# Nanobody variants against a response regulatory domain-containing protein

A loop proline marks this site on the target, a response regulatory domain-containing protein. Nearby lies a small hydrophobic patch on a helix, bordered by polar and charged side chains.

Target sequence, possibly one domain of the protein: MVNAKIMIVEDSPTILRNITDLLQNEGYETITAIDGEEALEKAVRENPDLIVLDVILPKKNGFQVCRQLKTSPATQDIKILMMTSKSQDSDRFWGIKQGADDYMTKPYEDQELSENITKLLQ

Starting nanobody: QLQLVESGGGLVQAGGSMRLSCAASGFSDIIPMGWHRQAPGKQRELVAKIFDGDTKYDDSVKGRFTISRDNTKNTVYLQMNSLKVEDTAVYYCAAAKLEGGEIADYWGQGTQVTVSS

Folding the sequences together gives this model.
């Protein structure tokens, strides 16, 4: 179903706008955050169904955010899709995958993002 | 002083009903609250949560359990119908808020629910 609430956590205004537009066009309710502390606050207060979470963020990075969300009973049910750079170290990200429901590497196609979100929300 | 106190647990036969209550004191705002349960030998798992009128449920209890809130009494309820033996667990009331940039979790002491065949 496309009536889910999705939070996008991204400090780049251009990337944030692009993802927001894509998801709104697909019928999702969207919430945005530009740093890791705002992400934690909004996750608790607004209870999204899924978070698209960039790794590199001000204040708290995406791994710190993911760990806190997955260890708190209030937020551990929220699905987390981590967005990583095109790092050569995919095995390290697999080894650091500490509760994230899935990962994607930048750059990505809009359809790839949409399909991963649909799969996690099923 | 921030405190959550559960009540209403006990013994019930399969197919029966039970209502749990959680009274919150010392919290100045409406904050997210919920119920979790821990069966013997298992990890604590979410049952239901409520915030500002919205609710979410674990799939195993959808259609059987209902969470609700009475803001005038600062109390959250869990109505449990069509109880099954696998619902046997200690049920904990929980609340969360952001403190100093981190999520702070609050728990009640738990109330035992035992469903007998």
């Amino acid at each position: 179903m496309v009536n889910a609430k999705i939070m996008i956590v991204e400090d780049s205004p251009t990337i944030l706008r692009n993802i927001t537009d894509l998801l709104q066009n697909e019928g999702y309710e969207t919430i945005t955050a530009i740093d890791g502390e705002e992400a934690l606050e909004k996750a608790v207060r607004e209870n999204p169904d899924l978070i698209v979470l960039d790794v590199i963020l001000p204040k708290k990075n995406g791994f710190q955010v993911c760990r806190q969300l997955k260890t708190s009973p209030a937020t551990q049910d929220i699905k987390i899709l981590m967005m990583t750079s095109k790092s050569q170290d995919s095995d390290r990200f697999w080894g650091i995958k500490q509760g994230a429901d899935d990962y994607m590497t930048k750059p990505y196609e809009d359809q790839e993002l949409s399909e991963n979100i649909t799969k996690l929300l099923q | 002083q921030l405190q959550l106190v559960e009540s209403g647990g006990g013994l019930v036969q399969a197919g029966g009903s039970m209502r749990l209550s959680c009274a919150a004191s010392g919290f100045s705002d409406i904050i997210p609250m919920g119920w979790h349960r821990q069966a013997p030998g298992k990890q604590r798992e979410l049952v239901a949560k409520i915030f500002d009128g919205d609710t979410k449920y674990d799939d195993s209890v959808k259609g059987r359990f209902t969470i609700s809130r009475d803001n005038t009494k600062n109390t959250v309820y869990l109505q449990m119908n069509s109880l099954k033996v696998e619902d046997t667990a200690v049920y904990y009331c929980a609340a969360a808020k952001l403190e100093g940039g981190e999520i702070a979790d609050y728990w009640g002491q738990g109330t035992q629910v035992t469903v007998s065949s």

The effects described here come from predicted structures and computed outcomes, so real binding may differ. Numbering is sequential along each chain and follows no antibody scheme.

At the start, binder residues H36, D105 and W107 surround that proline, target P73. Binder P32, L98 and I103 cover the patch around target L40 and V44, while binder K49 and K56 pair with target D77 and D49. Each candidate carries mutations in the binder and is ranked against the template, the best design so far.

## 1. D105E

In CDR3, D105 hydrogen-bonds to target S72 and rests against S72 and P73. Our model suggests that D105E severely hinders recognition of the target. No reliable binding pose emerges. The charge is unchanged, so the extra methylene may be too much this close to the target loop.

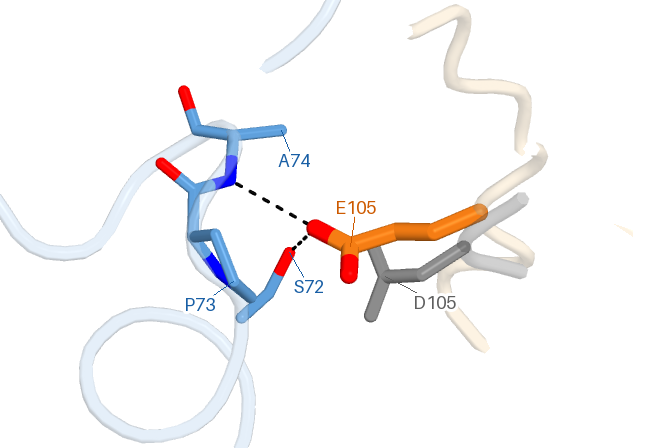
D105E beside target S72, P73 and A74, with the old side chain gray, the new one orange and target residues blue. In every panel, a dashed line is a polar contact in that particular model; the text goes by what most predictions agree on, which may be fewer bonds.

## 2. L98R

L98, also in CDR3, lies against L40 and E41 on the target helix. As far as predicted binding goes, L98R is highly detrimental. The model cannot place the nanobody with confidence. Despite the glutamates nearby, a long, charged side chain probably makes a poor cover for the hydrophobic patch.

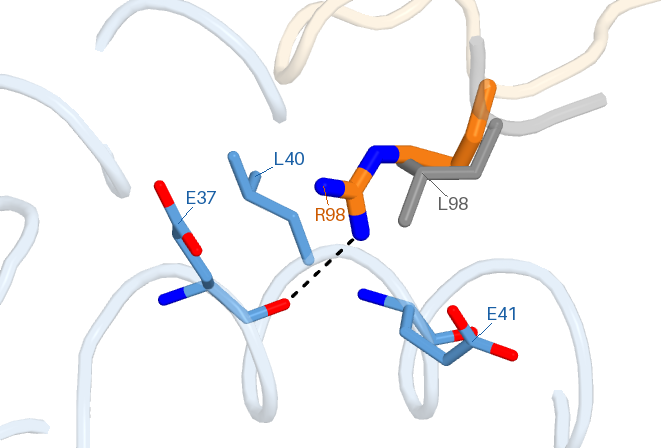
L98R with target E37, L40 and E41.

## 3. L98I/E102D

L98 touches target L40 and E41, and its CDR3 neighbor E102 touches target Q68. Following L98I/E102D, the target is expected to be bound better than by the template, and this candidate replaces it.

I98 keeps the leucine's partners. D102 stays against Q68, adding a hydrogen bond to it and a salt bridge to target K60. The shorter acid seems to position its carboxylate better, although the contributions of the two mutations cannot be separated.

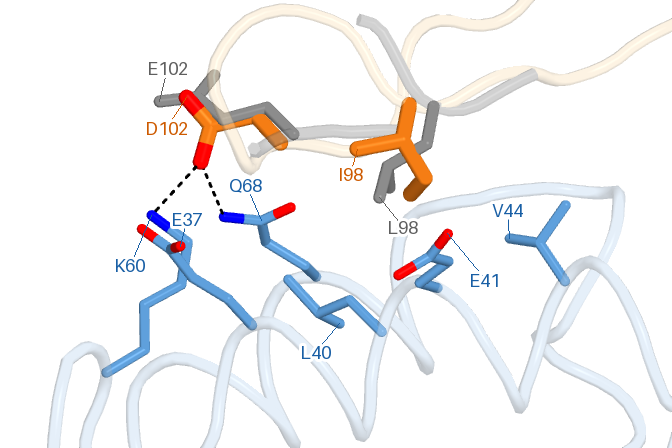
L98I/E102D with target L40, E41, V44, K60 and Q68.

## 4. K56E/G101R

K56 in CDR2 forms a salt bridge with target D49 and hydrogen-bonds to the target backbone at N47 and P48. In CDR3, the backbone of G101 hydrogen-bonds to target K60. The model suggests that K56E/G101R greatly impairs recognition.

The pose is unresolved. Repulsion could arise at either position, since the pair puts an acid near D49 and a base near K60.

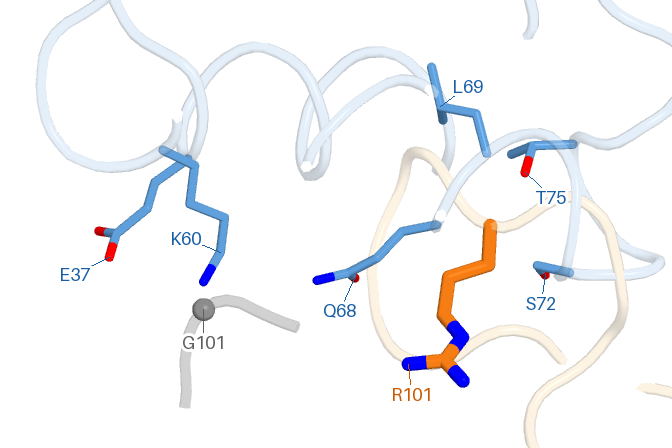
G101R overlaid on the template's pose, with target E37, K60 and Q68.

## 5. P32I/K49Y

P32 in CDR1 sits against target V44. K49 in CDR2 pairs with target D77 and hydrogen-bonds to N47 and the A74 backbone. For modelled binding, P32I/K49Y is strongly detrimental.

No dependable complex is predicted. Tyrosine cannot replace lysine's charge, which is one likely cost, but exchanging the proline may also disturb CDR1.

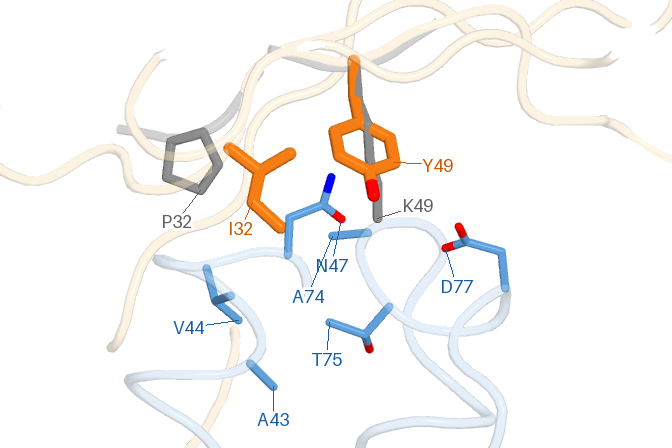
P32I/K49Y overlaid on the template's pose, with target V44, N47, A74 and D77.

## 6. P32W

Here P32, in contact with target V44, changes alone. After P32W, the target is predicted to be bound far less well than by the template. The model settles on no clear pose, perhaps because the bulky indole is hard to accommodate in this template.

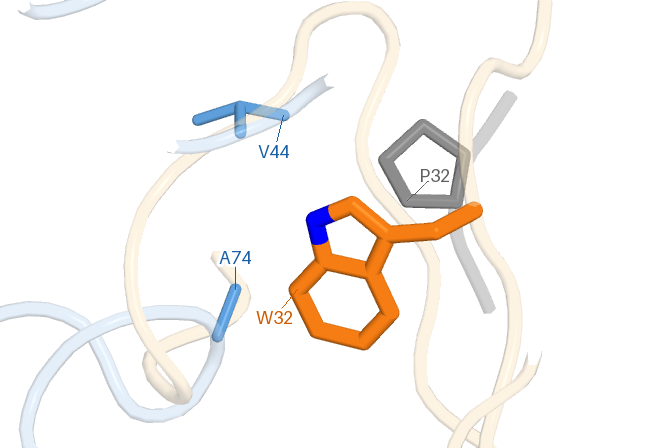
P32W overlaid on the template's pose, with target V44 and A74.

## 7. D105S

D105 lies against target S72 and P73, with a hydrogen bond to S72. Our model suggests that D105S enhances recognition, and the mutation joins the template.

S105 retains both the hydrogen bond and the contact with P73. A negative charge is evidently unnecessary here. Together with the glutamate result, this suggests that a small polar group fits best beside the loop.

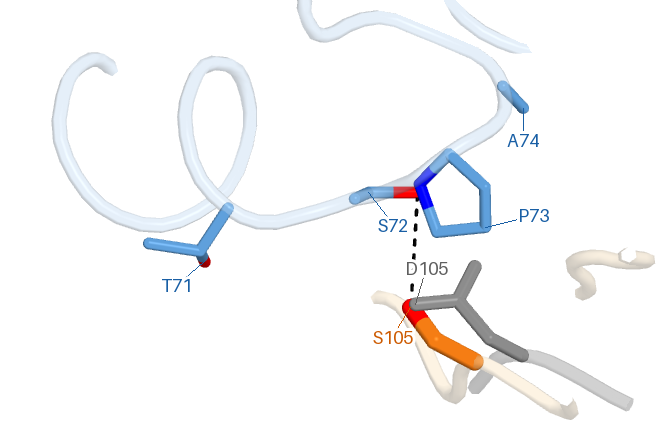
D105S with target T71, S72, P73 and A74.

## 8. D102Q/I103W

D102 engages target K60 and Q68. Next to it in CDR3, I103 nestles among target L40, V44, Q68, L69 and S72, and its backbone hydrogen-bonds to Q68. In terms of computed binding, D102Q/I103W is very harmful.

There is no trustworthy pose to inspect. Tryptophan may overfill the space around position 103, and glutamine cannot form the salt bridge, so either could be responsible.

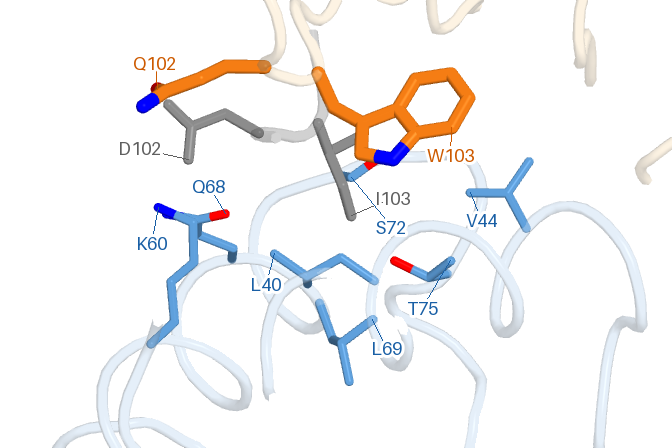
D102Q/I103W with target L40, V44, K60, Q68 and L69.

## 9. A95Y/I103V

A95 in CDR3 only grazes target P73, whereas I103 reaches both helices of the site. With A95Y/I103V, the target is expected to be bound about as well as by the template, which stays in place.

Y95 just brushes target A74. V103 keeps V44, Q68 and S72 but loses L40 and L69. Binder P32 shifts from target V44 to R45 and N47, binder K49 settles against N47, and binder A94 and S105 leave P73. These gains and losses may roughly cancel.

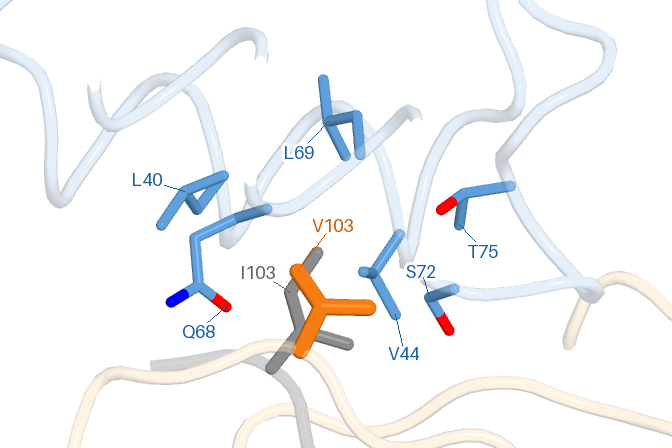
I103V with target L40, V44, Q68, L69 and S72.

## 10. I98L/S105D

I98 covers target L40, E41 and V44, while S105 meets target S72 and P73. The model suggests that I98L/S105D, which restores two starting residues, sharply hinders recognition.

The placement becomes uncertain. The result agrees with the preference for serine in candidate 7, though leucine may contribute too. Keeping D102 is apparently not enough to hold the interface.

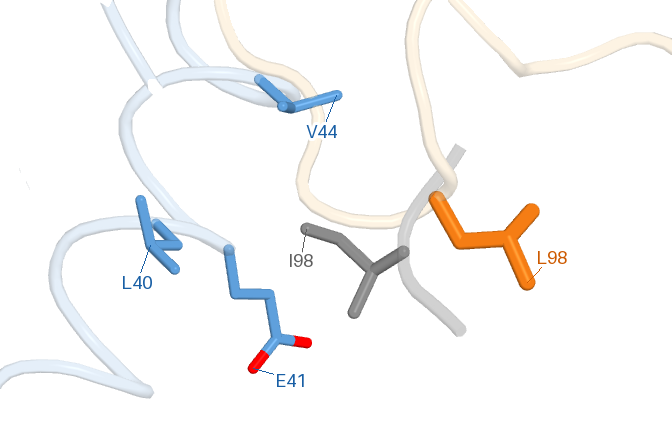
I98L overlaid on the template's pose, with target L40, E41 and V44.

## 11. F51Y/D102R

F51 in CDR2 leans on target R45, and D102 bonds with target K60 and Q68. As far as predicted binding goes, F51Y/D102R is detrimental.

Y51 lies against target E46 and N47. R102 still touches Q68 but has neither the hydrogen bond nor the salt bridge, and binder S105 loses its hydrogen bond to target S72. Charge reversal beside K60 is a plausible cause, although it is not tested alone.

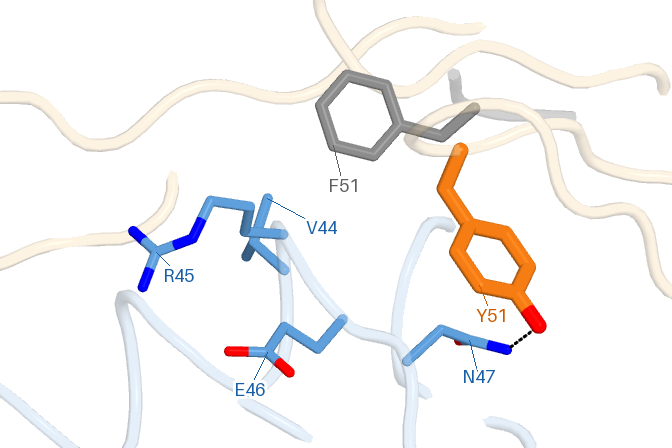
F51Y with target V44, R45, E46 and N47.

## 12. P32W

P32 still touches target V44, in a template that now carries S105. Following P32W, the target is predicted to be bound far better than by the template, so W32 is carried forward.

The tryptophan lies against target P73 and A74 and hydrogen-bonds to N47 and the A74 backbone. Binder I31 takes over V44 and also reaches R45. In exchange, binder K49 gives up its bond to A74, F51 leaves R45, and I98 leaves L40.

Only D105S distinguishes this candidate from candidate 6. Positions 32 and 105 both meet P73, so the smaller serine may let that loop sit in a way that accommodates the indole.

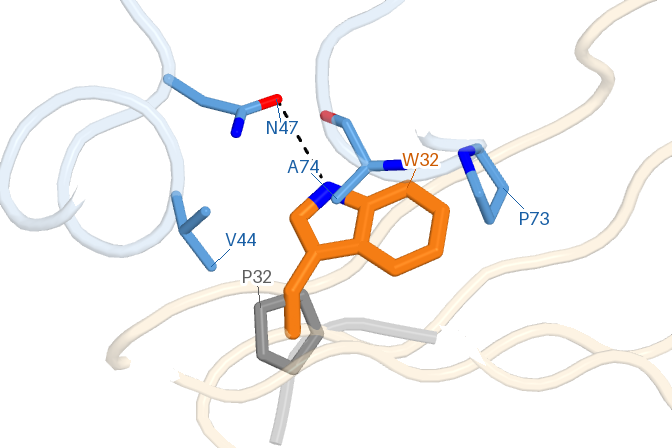
P32W with target V44, N47, P73 and A74.

## 13. I98N/I103V

I98 now contacts target E41 and V44, and I103 spans the patch from target L40 to S72. Our model suggests that I98N/I103V greatly weakens recognition.

No convincing pose results. Valine is tolerated in candidate 9, which casts suspicion on placing polar asparagine over V44. That comparison involves a different template and partner mutation, so the inference is tentative.

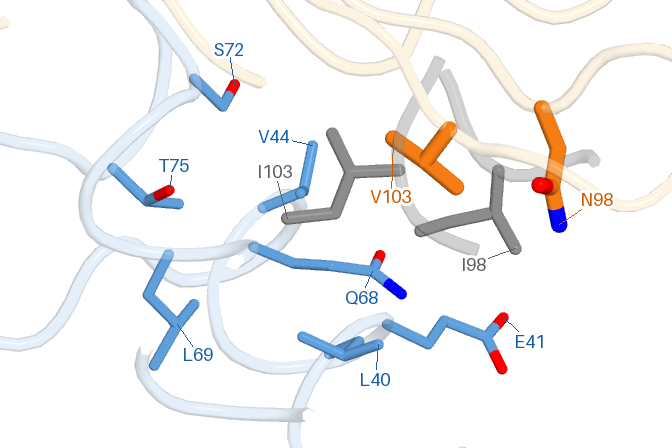
I98N/I103V overlaid on the template's pose, with target L40, E41, V44, Q68 and L69.

## 14. K49R/I98F

K49 hydrogen-bonds to target N47 and pairs with D77, while I98 rests on target E41 and V44. For expected binding, K49R/I98F is highly unfavorable.

F98 touches L40 and E41 but not V44. R49 makes only glancing contact with N47 and forms no salt bridge. Binder K56 also loses target D49, binder L46 loses D77, and W32 loses its bond to the A74 backbone. Positive charge alone may be insufficient at position 49, or the phenyl ring may displace the nanobody.

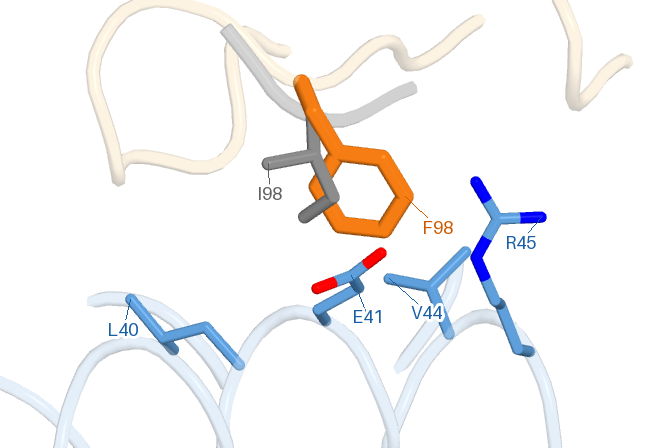
I98F with target L40, E41, V44 and R45.

## 15. K49Y/I103Q

K49 links target N47 and D77, and I103 sits against target L40, V44 and L69, among others. After K49Y/I103Q, predicted binding is far poorer than the template's.

The model finds no secure arrangement. Removing a salt bridge and putting an amide against hydrophobic side chains could each be costly.

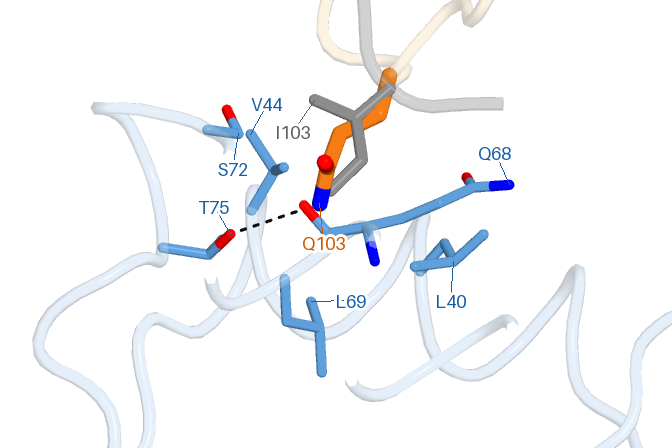
I103Q with target L40, V44, Q68, L69 and S72.

## 16. K56L/S105T

K56 pairs with target D49, while S105 hydrogen-bonds to target S72 and touches P73. The model suggests that K56L/S105T severely impairs recognition.

The pose is too uncertain to assign contacts. Leucine cannot pair with D49, and threonine's added methyl may crowd the loop, but their shares of the loss are unknown.

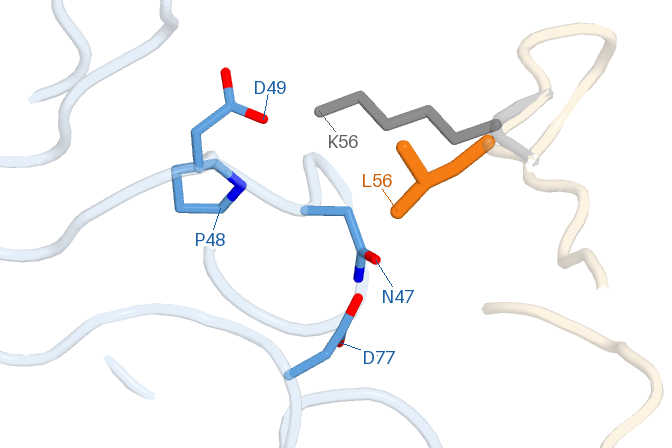
K56L overlaid on the template's pose, with target N47, P48, D49 and D77.

## 17. K49Y/I103L

K49 holds target N47 and D77, and I103 contacts target L40, V44, Q68, L69 and S72. As far as modelled binding goes, K49Y/I103L is strongly detrimental.

L103 preserves the isoleucine's contacts, whereas Y49 loses D77 and scarcely reaches N47. Binder I31 cedes target V44 and R45 to F51, and W32 loses its bond to the A74 backbone. The contacts point toward K49Y as the larger problem, without clearing leucine.

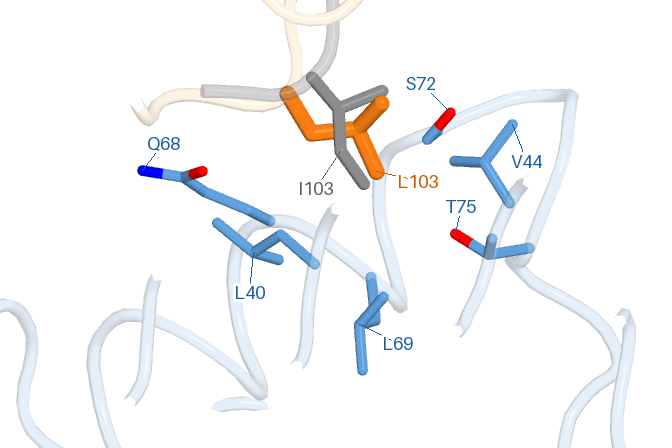
I103L with target L40, V44, Q68, L69 and S72.

## What the predictions favor

Candidate 12 ranks highest. It carries P32W/L98I/E102D/D105S, has a confidently modelled interface, and is predicted to bind far better than the starting nanobody.

Final sequence: QLQLVESGGGLVQAGGSMRLSCAASGFSDIIWMGWHRQAPGKQRELVAKIFDGDTKYDDSVKGRFTISRDNTKNTVYLQMNSLKVEDTAVYYCAAAKIEGGDIASYWGQGTQVTVSS

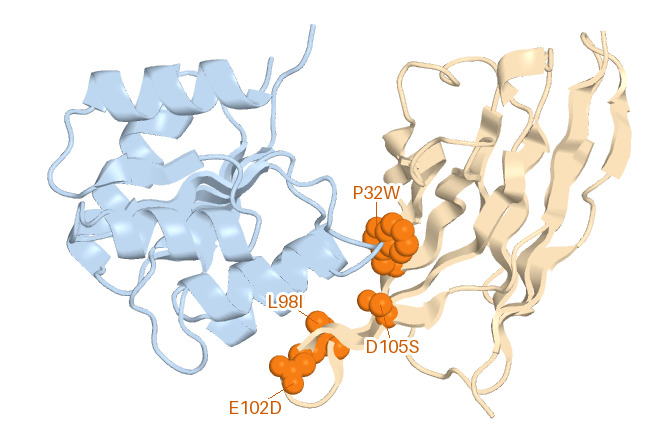
The whole final complex, with the target pale blue, the binder pale orange and side chains that differ from the start as orange spheres.

Around target P73, the predictions favor a small polar serine at binder position 105, alongside framework H36 and W107, which are never varied. Tryptophan at 32 adds contact with the same loop, but it helps with S105 and hurts with D105, so the two positions should be chosen together.

Over the helical patch, the predictions favor medium-sized aliphatic side chains, with isoleucine at binder positions 98 and 103. Valine at 103 is tolerated in one combination. Candidates with aromatic, polar or charged residues at these positions all fare much worse, though most carry a second mutation.

At the edges, the favored design matches charges: binder K49 with target D77, binder K56 with target D49, and binder D102 with target K60. The evidence comes from paired mutations, but it consistently argues against neutralizing or reversing these charges, and against assuming that arginine can stand in for K49.